# Designing a minibinder against a DjlA-type domain

The target is a co-chaperone DjlA N-terminal domain-containing protein from Alphaproteobacteria, possibly just one domain of it.

Target sequence: MFNLFTKKKQTPSEQKINDDVLAVIYLMIEAANIDEVFEEREKKIIATIIKNQFQIESDSVVEETIEKVNENLRDNADLITHTKKVKDSWSLEKRKEVIEMLWKVCLIDNNVDPYEDMLIRKIAGLLYVEAKDSNDAKKKALSSLEK

Starting binder, 92 residues: SEEEYDEARERLIRHLYRLDEWLYANRNNINEEVLEEVIRRLVKLVKEFPDNFTPEVIKRIVRRLLRHNGYSKADQKYVFRRVLEEFEELQQ

Computed backbone of the complex, before any changes:
Amino acid sequence: MFNLFTKKKQTPSEQKINDDVLAVIYLMIEAANIDEVFEEREKKIIATIIKNQFQIESDSVVEETIEKVNENLRDNADLITHTKKVKDSWSLEKRKEVIEMLWKVCLIDNNVDPYEDMLIRKIAGLLYVEAKDSNDAKKKALSSLEK
Amino acid sequence: SEEEYDEARERLIRHLYRLDEWLYANRNNINEEVLEEVIRRLVKLVKEFPDNFTPEVIKRIVRRLLRHNGYSKADQKYVFRRVLEEFEELQQ
Repeated sequence: MFNLFTKKKQTPSEQKINDDVLAVIYLMIEAANIDEVFEEREKKIIATIIKNQFQIESDSVVEETIEKVNENLRDNADLITHTKKVKDSWSLEKRKEVIEMLWKVCLIDNNVDPYEDMLIRKIAGLLYVEAKDSNDAKKKALSSLEK
Repeated sequence: SEEEYDEARERLIRHLYRLDEWLYANRNNINEEVLEEVIRRLVKLVKEFPDNFTPEVIKRIVRRLLRHNGYSKADQKYVFRRVLEEFEELQQ
């Protein structure tokens, strides 16, 4: 199992919340579609994914990071900048895992509406993840939720 | 049928994708002509996919599409009102 991450050339302290991890957090919040109110359930799911995927132990660090990113989203949505950061920093296998995380966030209501599906397809294209791999990631996300 | 439902949903997703691309392409030249075209395309979607739209869905989609592509809150509200007016006329 990988863990994500990484810029293996980085120190452990930089792995907690660096710019590429912030970009992934941005993408998850944007895909979860939190229009005007960021629901507590969605925050918890995103926080759990972030902690597990990036091995961040501090709940307060994760929560503060999600709020900081969410505040930035209100005025400055920019998918291109954040997808480019992920694309430039991460291997294809890690980018596929990002897509899986996006599907997990959007499937929490047992369904994915057409806009969320479109948005994940857009992000996959910007990350150079092919449709077949994105569909596989969706299937993995569905499997992990059926328990 | 489930195949017809899946195909219609796929068409809607593709139309949203194309609209998003168009919004992105015009994000540096936002003017009244751009906003009128967005309204026209959204109204066309509402007419073509009536089961997928309510006023709440319209509001959410308009705000997200425009916000993701850098359109102002004023533009978001304007487009929403215009699309909603057309949607409500269709309900008559």

The site joins an acidic stretch of the target (Glu30 to Glu36), its Leu73 to Leu79 segment, and a loop and helix running from Val112 to Lys122. The binder faces it with helices 1 and 3.

All structures and effects on binding here come from computation, not experiment. Each round alters the template, the best design so far, and changes always refer to binder residues.

## Round 1

The p.Arg9Glu + p.Arg67Glu variant is predicted to lose much strength against the template. Binder Arg9 forms a salt bridge with target Asp117, and Arg67 with target Glu30. Neither glutamate keeps a steady contact, plausibly because these acidic partners repel them.

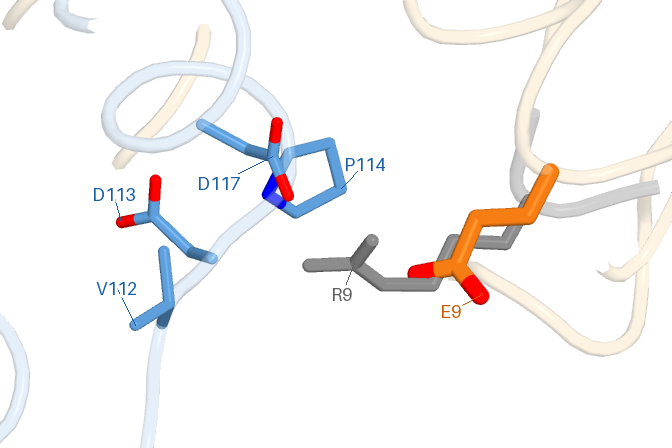
p.Arg9Glu beside target Val112, Pro114 and Asp117, with the old side chain gray, the new one orange and target residues blue. These views use one predicted model apiece and draw its polar contacts as dashes; the discussion ignores those that don't recur across predictions.

## Round 2

The binder is changed by p.Arg9Ser + p.Arg60Gly + p.Arg64Phe, and severe impairment of binding is predicted. Ser9 loses the link to target Asp117, while position 60 stays marginal. Phe64 cannot reproduce arginine's hydrogen bond to the target Glu30 backbone and lies against target Tyr115, Met118, Leu119 and Lys122. The binder shifts, pulling its Leu12 and Ile13 off target Pro114.

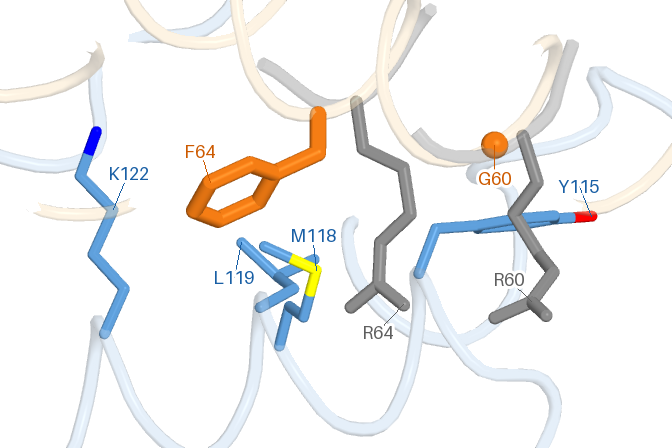
p.Arg64Phe and p.Arg60Gly near target Tyr115, Met118 and Leu119, with the old binder laid onto the new pose.

## Round 3

For p.Arg64Tyr + p.Leu65Ile + p.Arg67Glu, modelled binding is far weaker than the template's. No reliable docking emerges. Both arginines engage target Glu30 in the template, so their loss may matter, though reshaping Leu65 against target Tyr115 could also contribute.

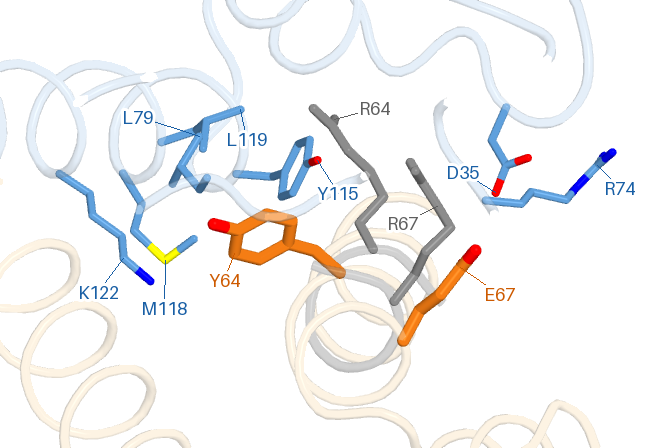
p.Arg64Tyr and p.Arg67Glu with target Asp35, Arg74, Leu79 and Tyr115.

## Round 4

The p.Leu16Glu + p.Arg64Ser variant is dropped: predicted binding is far worse. Its placement is uncertain. Binder Leu16 normally nestles against target Pro114, Tyr115 and Met118, a greasy patch where a charge should be costly, and serine lacks Arg64's reach.

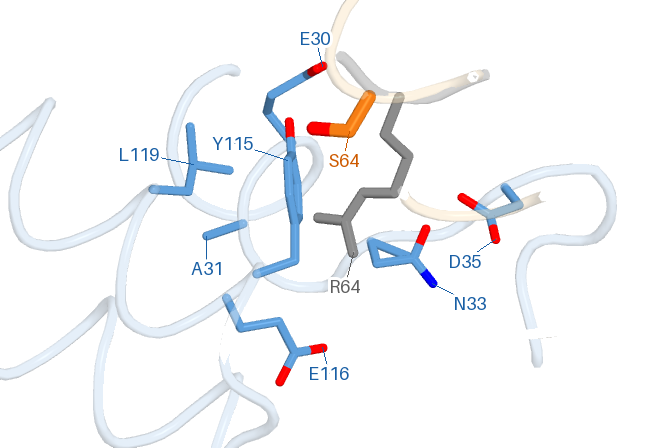
p.Arg64Ser near target Glu30, Asn33 and Tyr115, with the variant laid onto the earlier pose.

## Round 5

The p.Arg9His + p.Ile13Val + p.Tyr24Phe variant gains predicted strength and becomes the template. His9 rests on target Val112 and Pro114 and hydrogen-bonds to Asp117, without arginine's positive charge near target Arg121 and Lys138. That relief may help, but no change is tested alone. Val13 retains isoleucine's partners, and Phe24 still meets target Ile80.

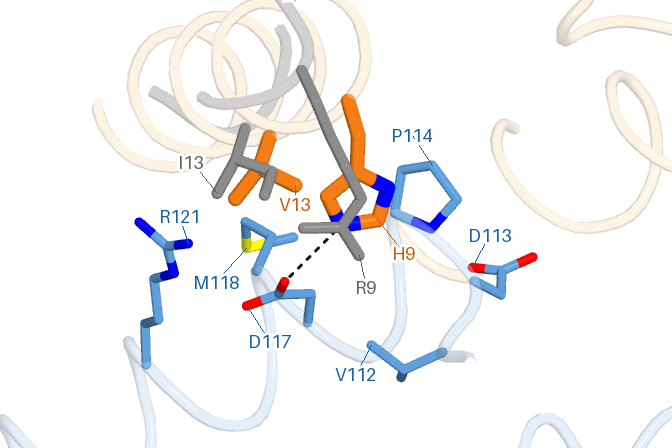
p.Ile13Val and p.Arg9His against target Val112, Pro114, Asp117 and Arg121.

## Round 6

Changing the binder by p.Val13Ala + p.Lys73Met sharply impairs predicted binding. The model finds no dependable arrangement. Binder Lys73 has no steady target contact, so suspicion falls on alanine being too small to cover target Pro114, Asp117, Met118 and Arg121 as Val13 does.

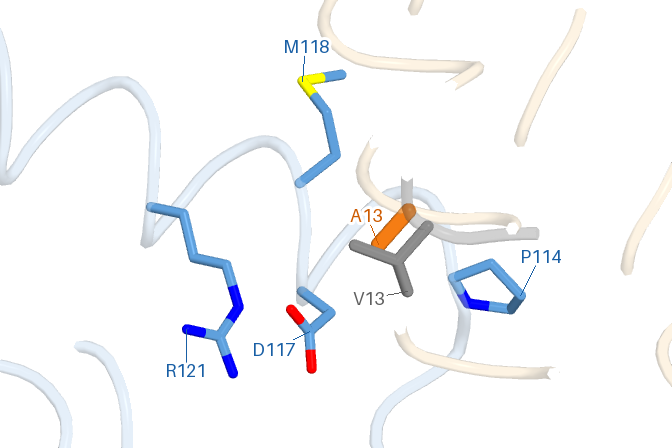
p.Val13Ala with target Pro114, Asp117, Met118 and Arg121.

## Round 7

With p.Glu10Gln + p.Leu16Glu, expected binding is far weaker than the template's. Again the binder cannot be placed with confidence. Glutamine lacks the charge that pairs Glu10 with target Arg121. Glu16 recurs from round 4, strengthening the inference that this position needs a nonpolar side chain.

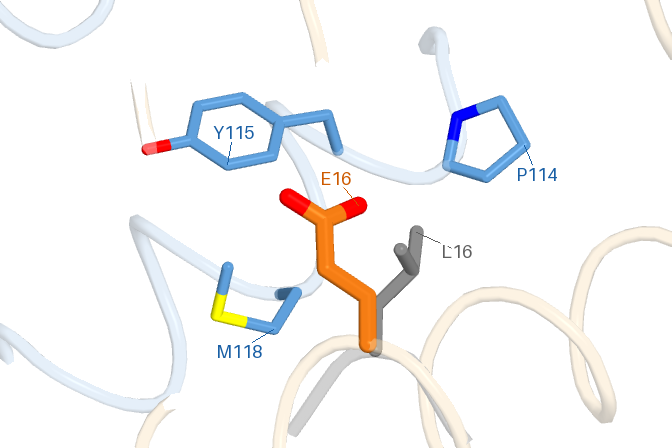
p.Leu16Glu beside target Pro114, Tyr115 and Met118, with the variant laid onto the earlier pose.

## Round 8

The p.His9Ile + p.Arg67Trp variant is set aside, with far worse predicted binding. Ile9 only grazes the target and cannot hydrogen-bond to its Asp117. Trp67 lies on target Leu73 and Ala77 but forfeits the salt bridge to Glu30. Binder helix 1 also loses contacts with target Arg121 and Tyr115. Nonpolar bulk seems a poor substitute for these polar links.

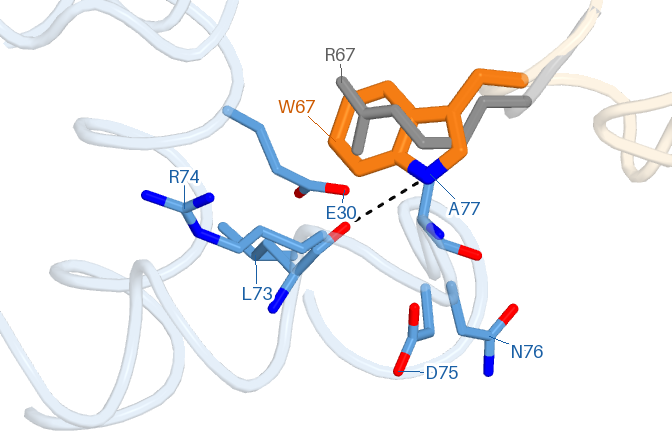
p.Arg67Trp near target Glu30, Leu73 and Ala77.

## Round 9

The p.His68Gln + p.Phe80Arg variant gains modelled strength and is the new template. His68 hydrogen-bonds to target Glu30 and Tyr115, whereas Gln68 simply leans on target Leu79. Binder position 80 has no steady target contact either way. These contacts do not explain the gain.

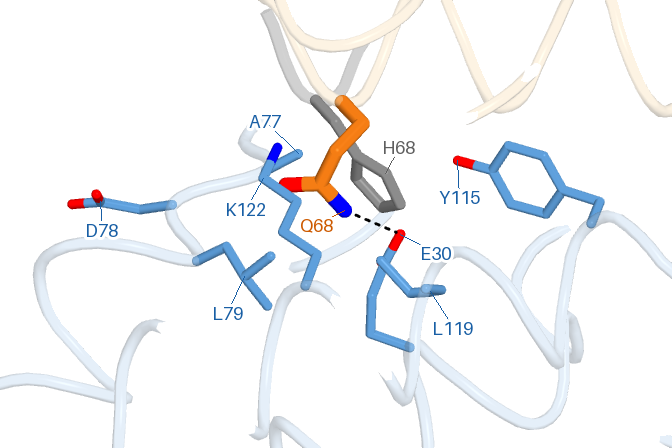
p.His68Gln among target Glu30, Leu79, Tyr115 and Leu119.

## Round 10

The binder receives p.Leu12Ala + p.Arg64Ala + p.Lys73Glu, and predicted binding is impaired. In this template, Arg64 hydrogen-bonds to target Asn33 and the Glu30 and Ala31 backbone, and pairs with Glu116. Ala64 merely sits against target Ile34 and Tyr115, the likeliest source of the loss. Ala12 still touches target Pro114, and position 73 is peripheral.

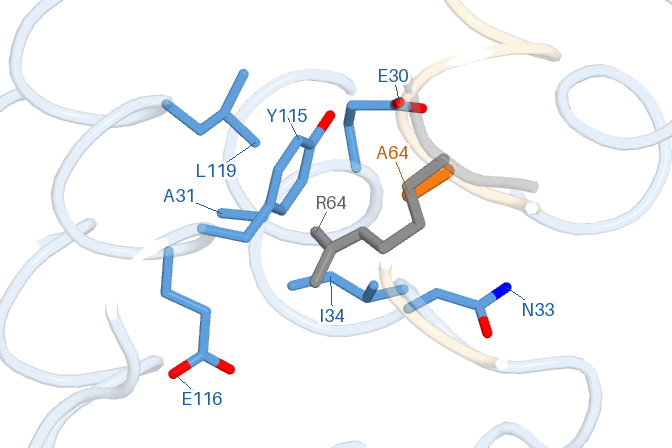
p.Arg64Ala with target Glu30, Ala31, Asn33, Tyr115 and Glu116.

## Round 11

For p.Arg60Lys + p.Gln68Phe, computed binding is weaker than the template's. Lys60 keeps the salt bridge to target Asp113 but leaves Asn33. Phe68 trades target Leu79 for Glu30, Ala77, Tyr115 and Leu119, while binder Arg63 loses target Glu36. A ring beside Glu30 may be unwelcome, though the changes cannot be separated.

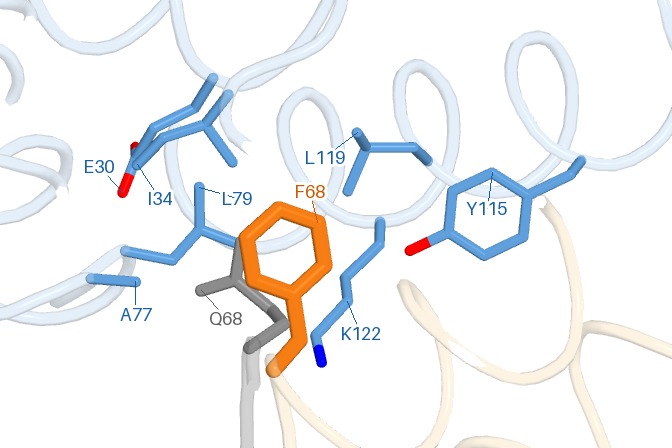
p.Gln68Phe among target Glu30, Ala77, Leu79, Tyr115 and Leu119.

## Round 12

The p.Tyr17Gly + p.Asp20Ser + p.Arg64Ala variant is discarded: expected binding is far worse. Gly17 gives up tyrosine's cover of target Met118, Arg121 and Lys122, and Ser20 reduces the Lys122 salt bridge to a hydrogen bond. Ala64 again sheds arginine's network. The drop exceeds that of round 10, suggesting that the helix 1 changes add damage.

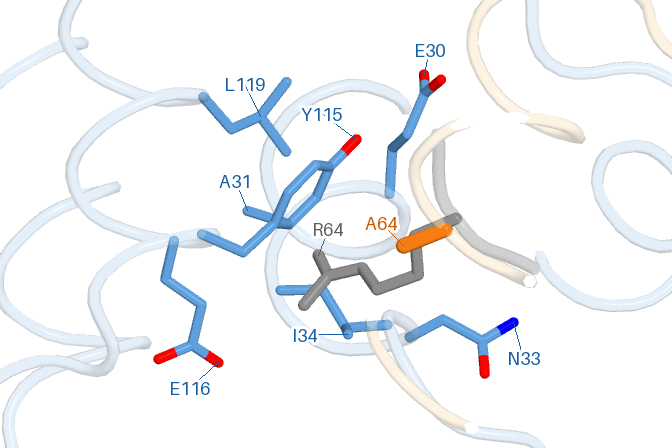
p.Arg64Ala near target Asn33, Ile34, Tyr115 and Glu116.

## Round 13

The p.Val62Leu + p.Arg64Ala variant loses predicted strength against the template. Binder position 62 has no steady target contact before or after, while Ala64 keeps only its backbone hydrogen bond to target Tyr115 and some packing. This points strongly to Arg64, although Leu62 could act through the binder's fold.

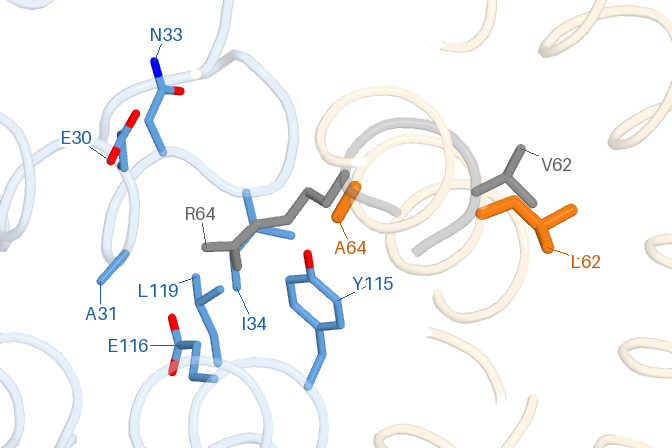
p.Arg64Ala and p.Val62Leu with target Glu30, Asn33, Tyr115 and Glu116.

## Round 14

Changing the binder by p.Glu21Asp + p.Val57Lys has essentially no net effect on predicted binding. Neither position steadily touches the target in either form, which probably explains the tolerance. The template stays.

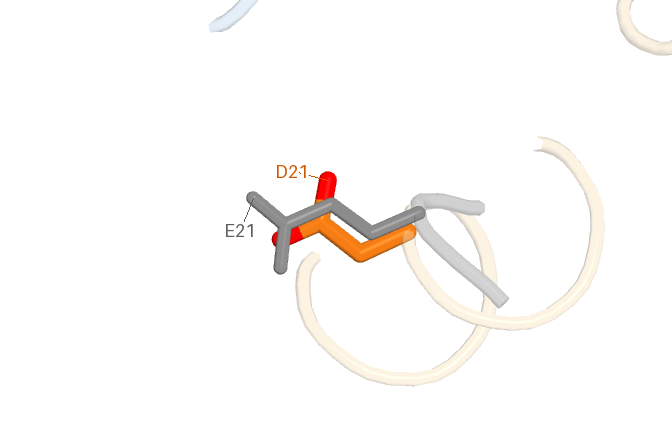
p.Glu21Asp, with no target residue close enough to draw.

## Round 15

With p.Lys73Glu + p.Lys77Asp + p.Arg81Gly, modelled binding is on par with the template, which is retained. These helix 4 changes remove considerable positive charge but cost only Lys73's glancing contact with target Asp75. Charge seems to count mainly where it has a close partner.

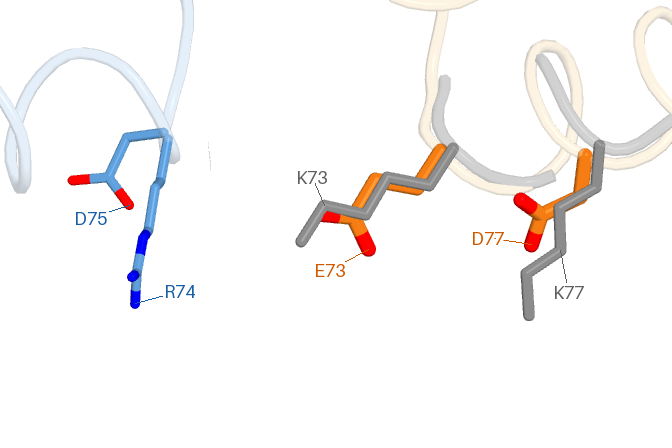
p.Lys73Glu and p.Lys77Asp with target Arg74 and Asp75.

## Round 16

The p.Asp20Lys + p.Asn52Leu variant is dropped, as predicted binding is far worse. No trustworthy complex is obtained. Lys20 would confront target Lys122 with a like charge where aspartate forms a salt bridge. That is the likelier cause, since binder Asn52, in a loop, only brushes target Pro114.

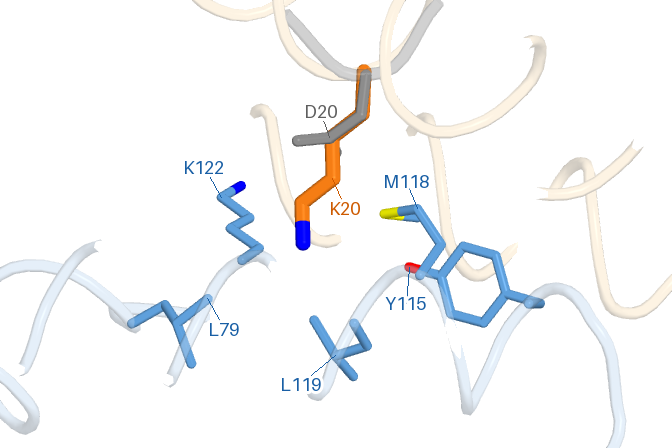
p.Asp20Lys near target Met118 and Lys122, with the variant laid onto the earlier pose.

## Round 17

The p.Asn52Phe + p.Arg60Asn variant roughly keeps the template's predicted strength, without replacing it. Phe52 settles on target Pro114, and Asn60 hydrogen-bonds to target Asn33. Salt bridges from binder positions 60 and 63 to target Asp113 and Glu36 disappear, so gains and losses may cancel.

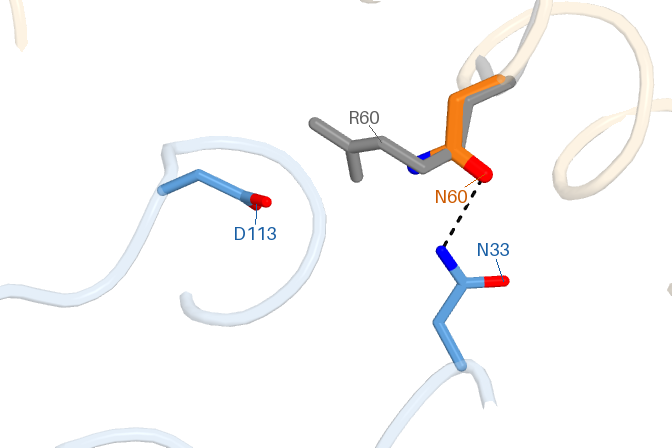
p.Arg60Asn beside target Asn33 and Asp113.

## Round 18

The binder is changed by p.Leu12Asn + p.Arg64Gln, and impaired binding is predicted. Asn12 still meets target Pro114, though with a polar group. Gln64 retains target Asn33 and Tyr115 but loses the Glu116 salt bridge and the hydrogen bonds to the Glu30 and Ala31 backbone. Polarity alone apparently cannot replace arginine's length and charge.

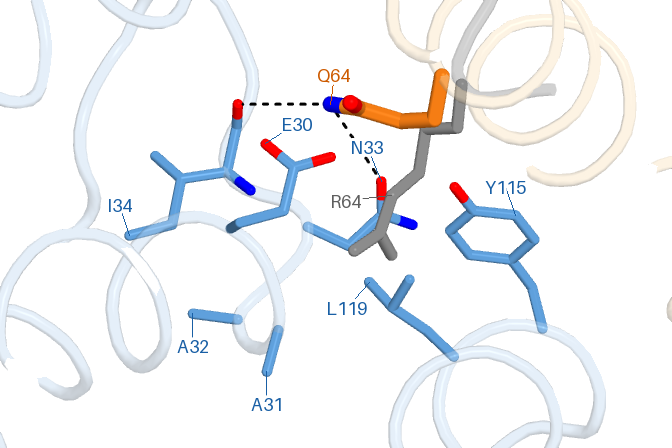
p.Arg64Gln near target Glu30, Ala31, Asn33 and Tyr115.

## What this target wants

The best design comes from round 9 and carries p.Arg9His + p.Ile13Val + p.Tyr24Phe + p.His68Gln + p.Phe80Arg. Its interface is confidently modelled, and its predicted binding far exceeds that of the start.

Final binder: SEEEYDEAHERLVRHLYRLDEWLFANRNNINEEVLEEVIRRLVKLVKEFPDNFTPEVIKRIVRRLLRQNGYSKADQKYVRRRVLEEFEELQQ

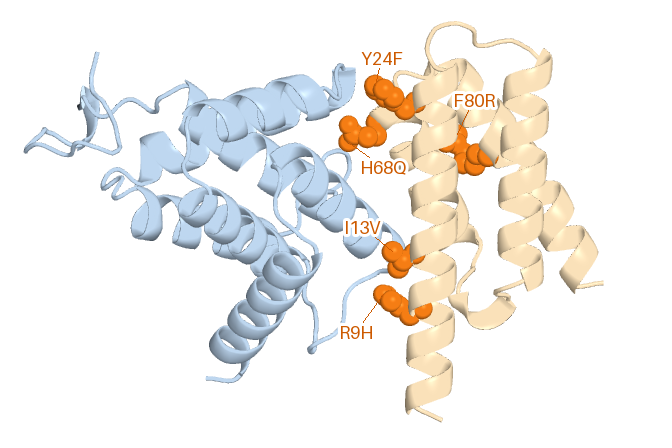
The final complex, with the target pale blue, the binder pale orange and side chains that differ from the start as orange spheres.

On binder helix 1, the predictions favor nonpolar cover of target Pro114, Tyr115 and Met118 by Leu12, Val13, Leu16 and the ring of Tyr17. Complementary polar groups border this patch: binder His9 meets target Asp117, Glu10 meets Arg121, and Asp20 meets Lys122.

On helix 3, they favor arginine at 64, since every variant replacing it fares worse, and at 67, facing target Glu30 and Asp35. Binder Leu65 rests on target Tyr115, and glutamine is preferred at 68. The salt bridges of binder Arg60 and Arg63 appear more negotiable, and positions 21, 57, 73, 77 and 81 tolerate change.

The predictions argue against acids at binder positions 9, 16 and 67, a positive charge at 20, and very small side chains at 13 and 17. Because every round combines changes, each of these preferences remains an inference.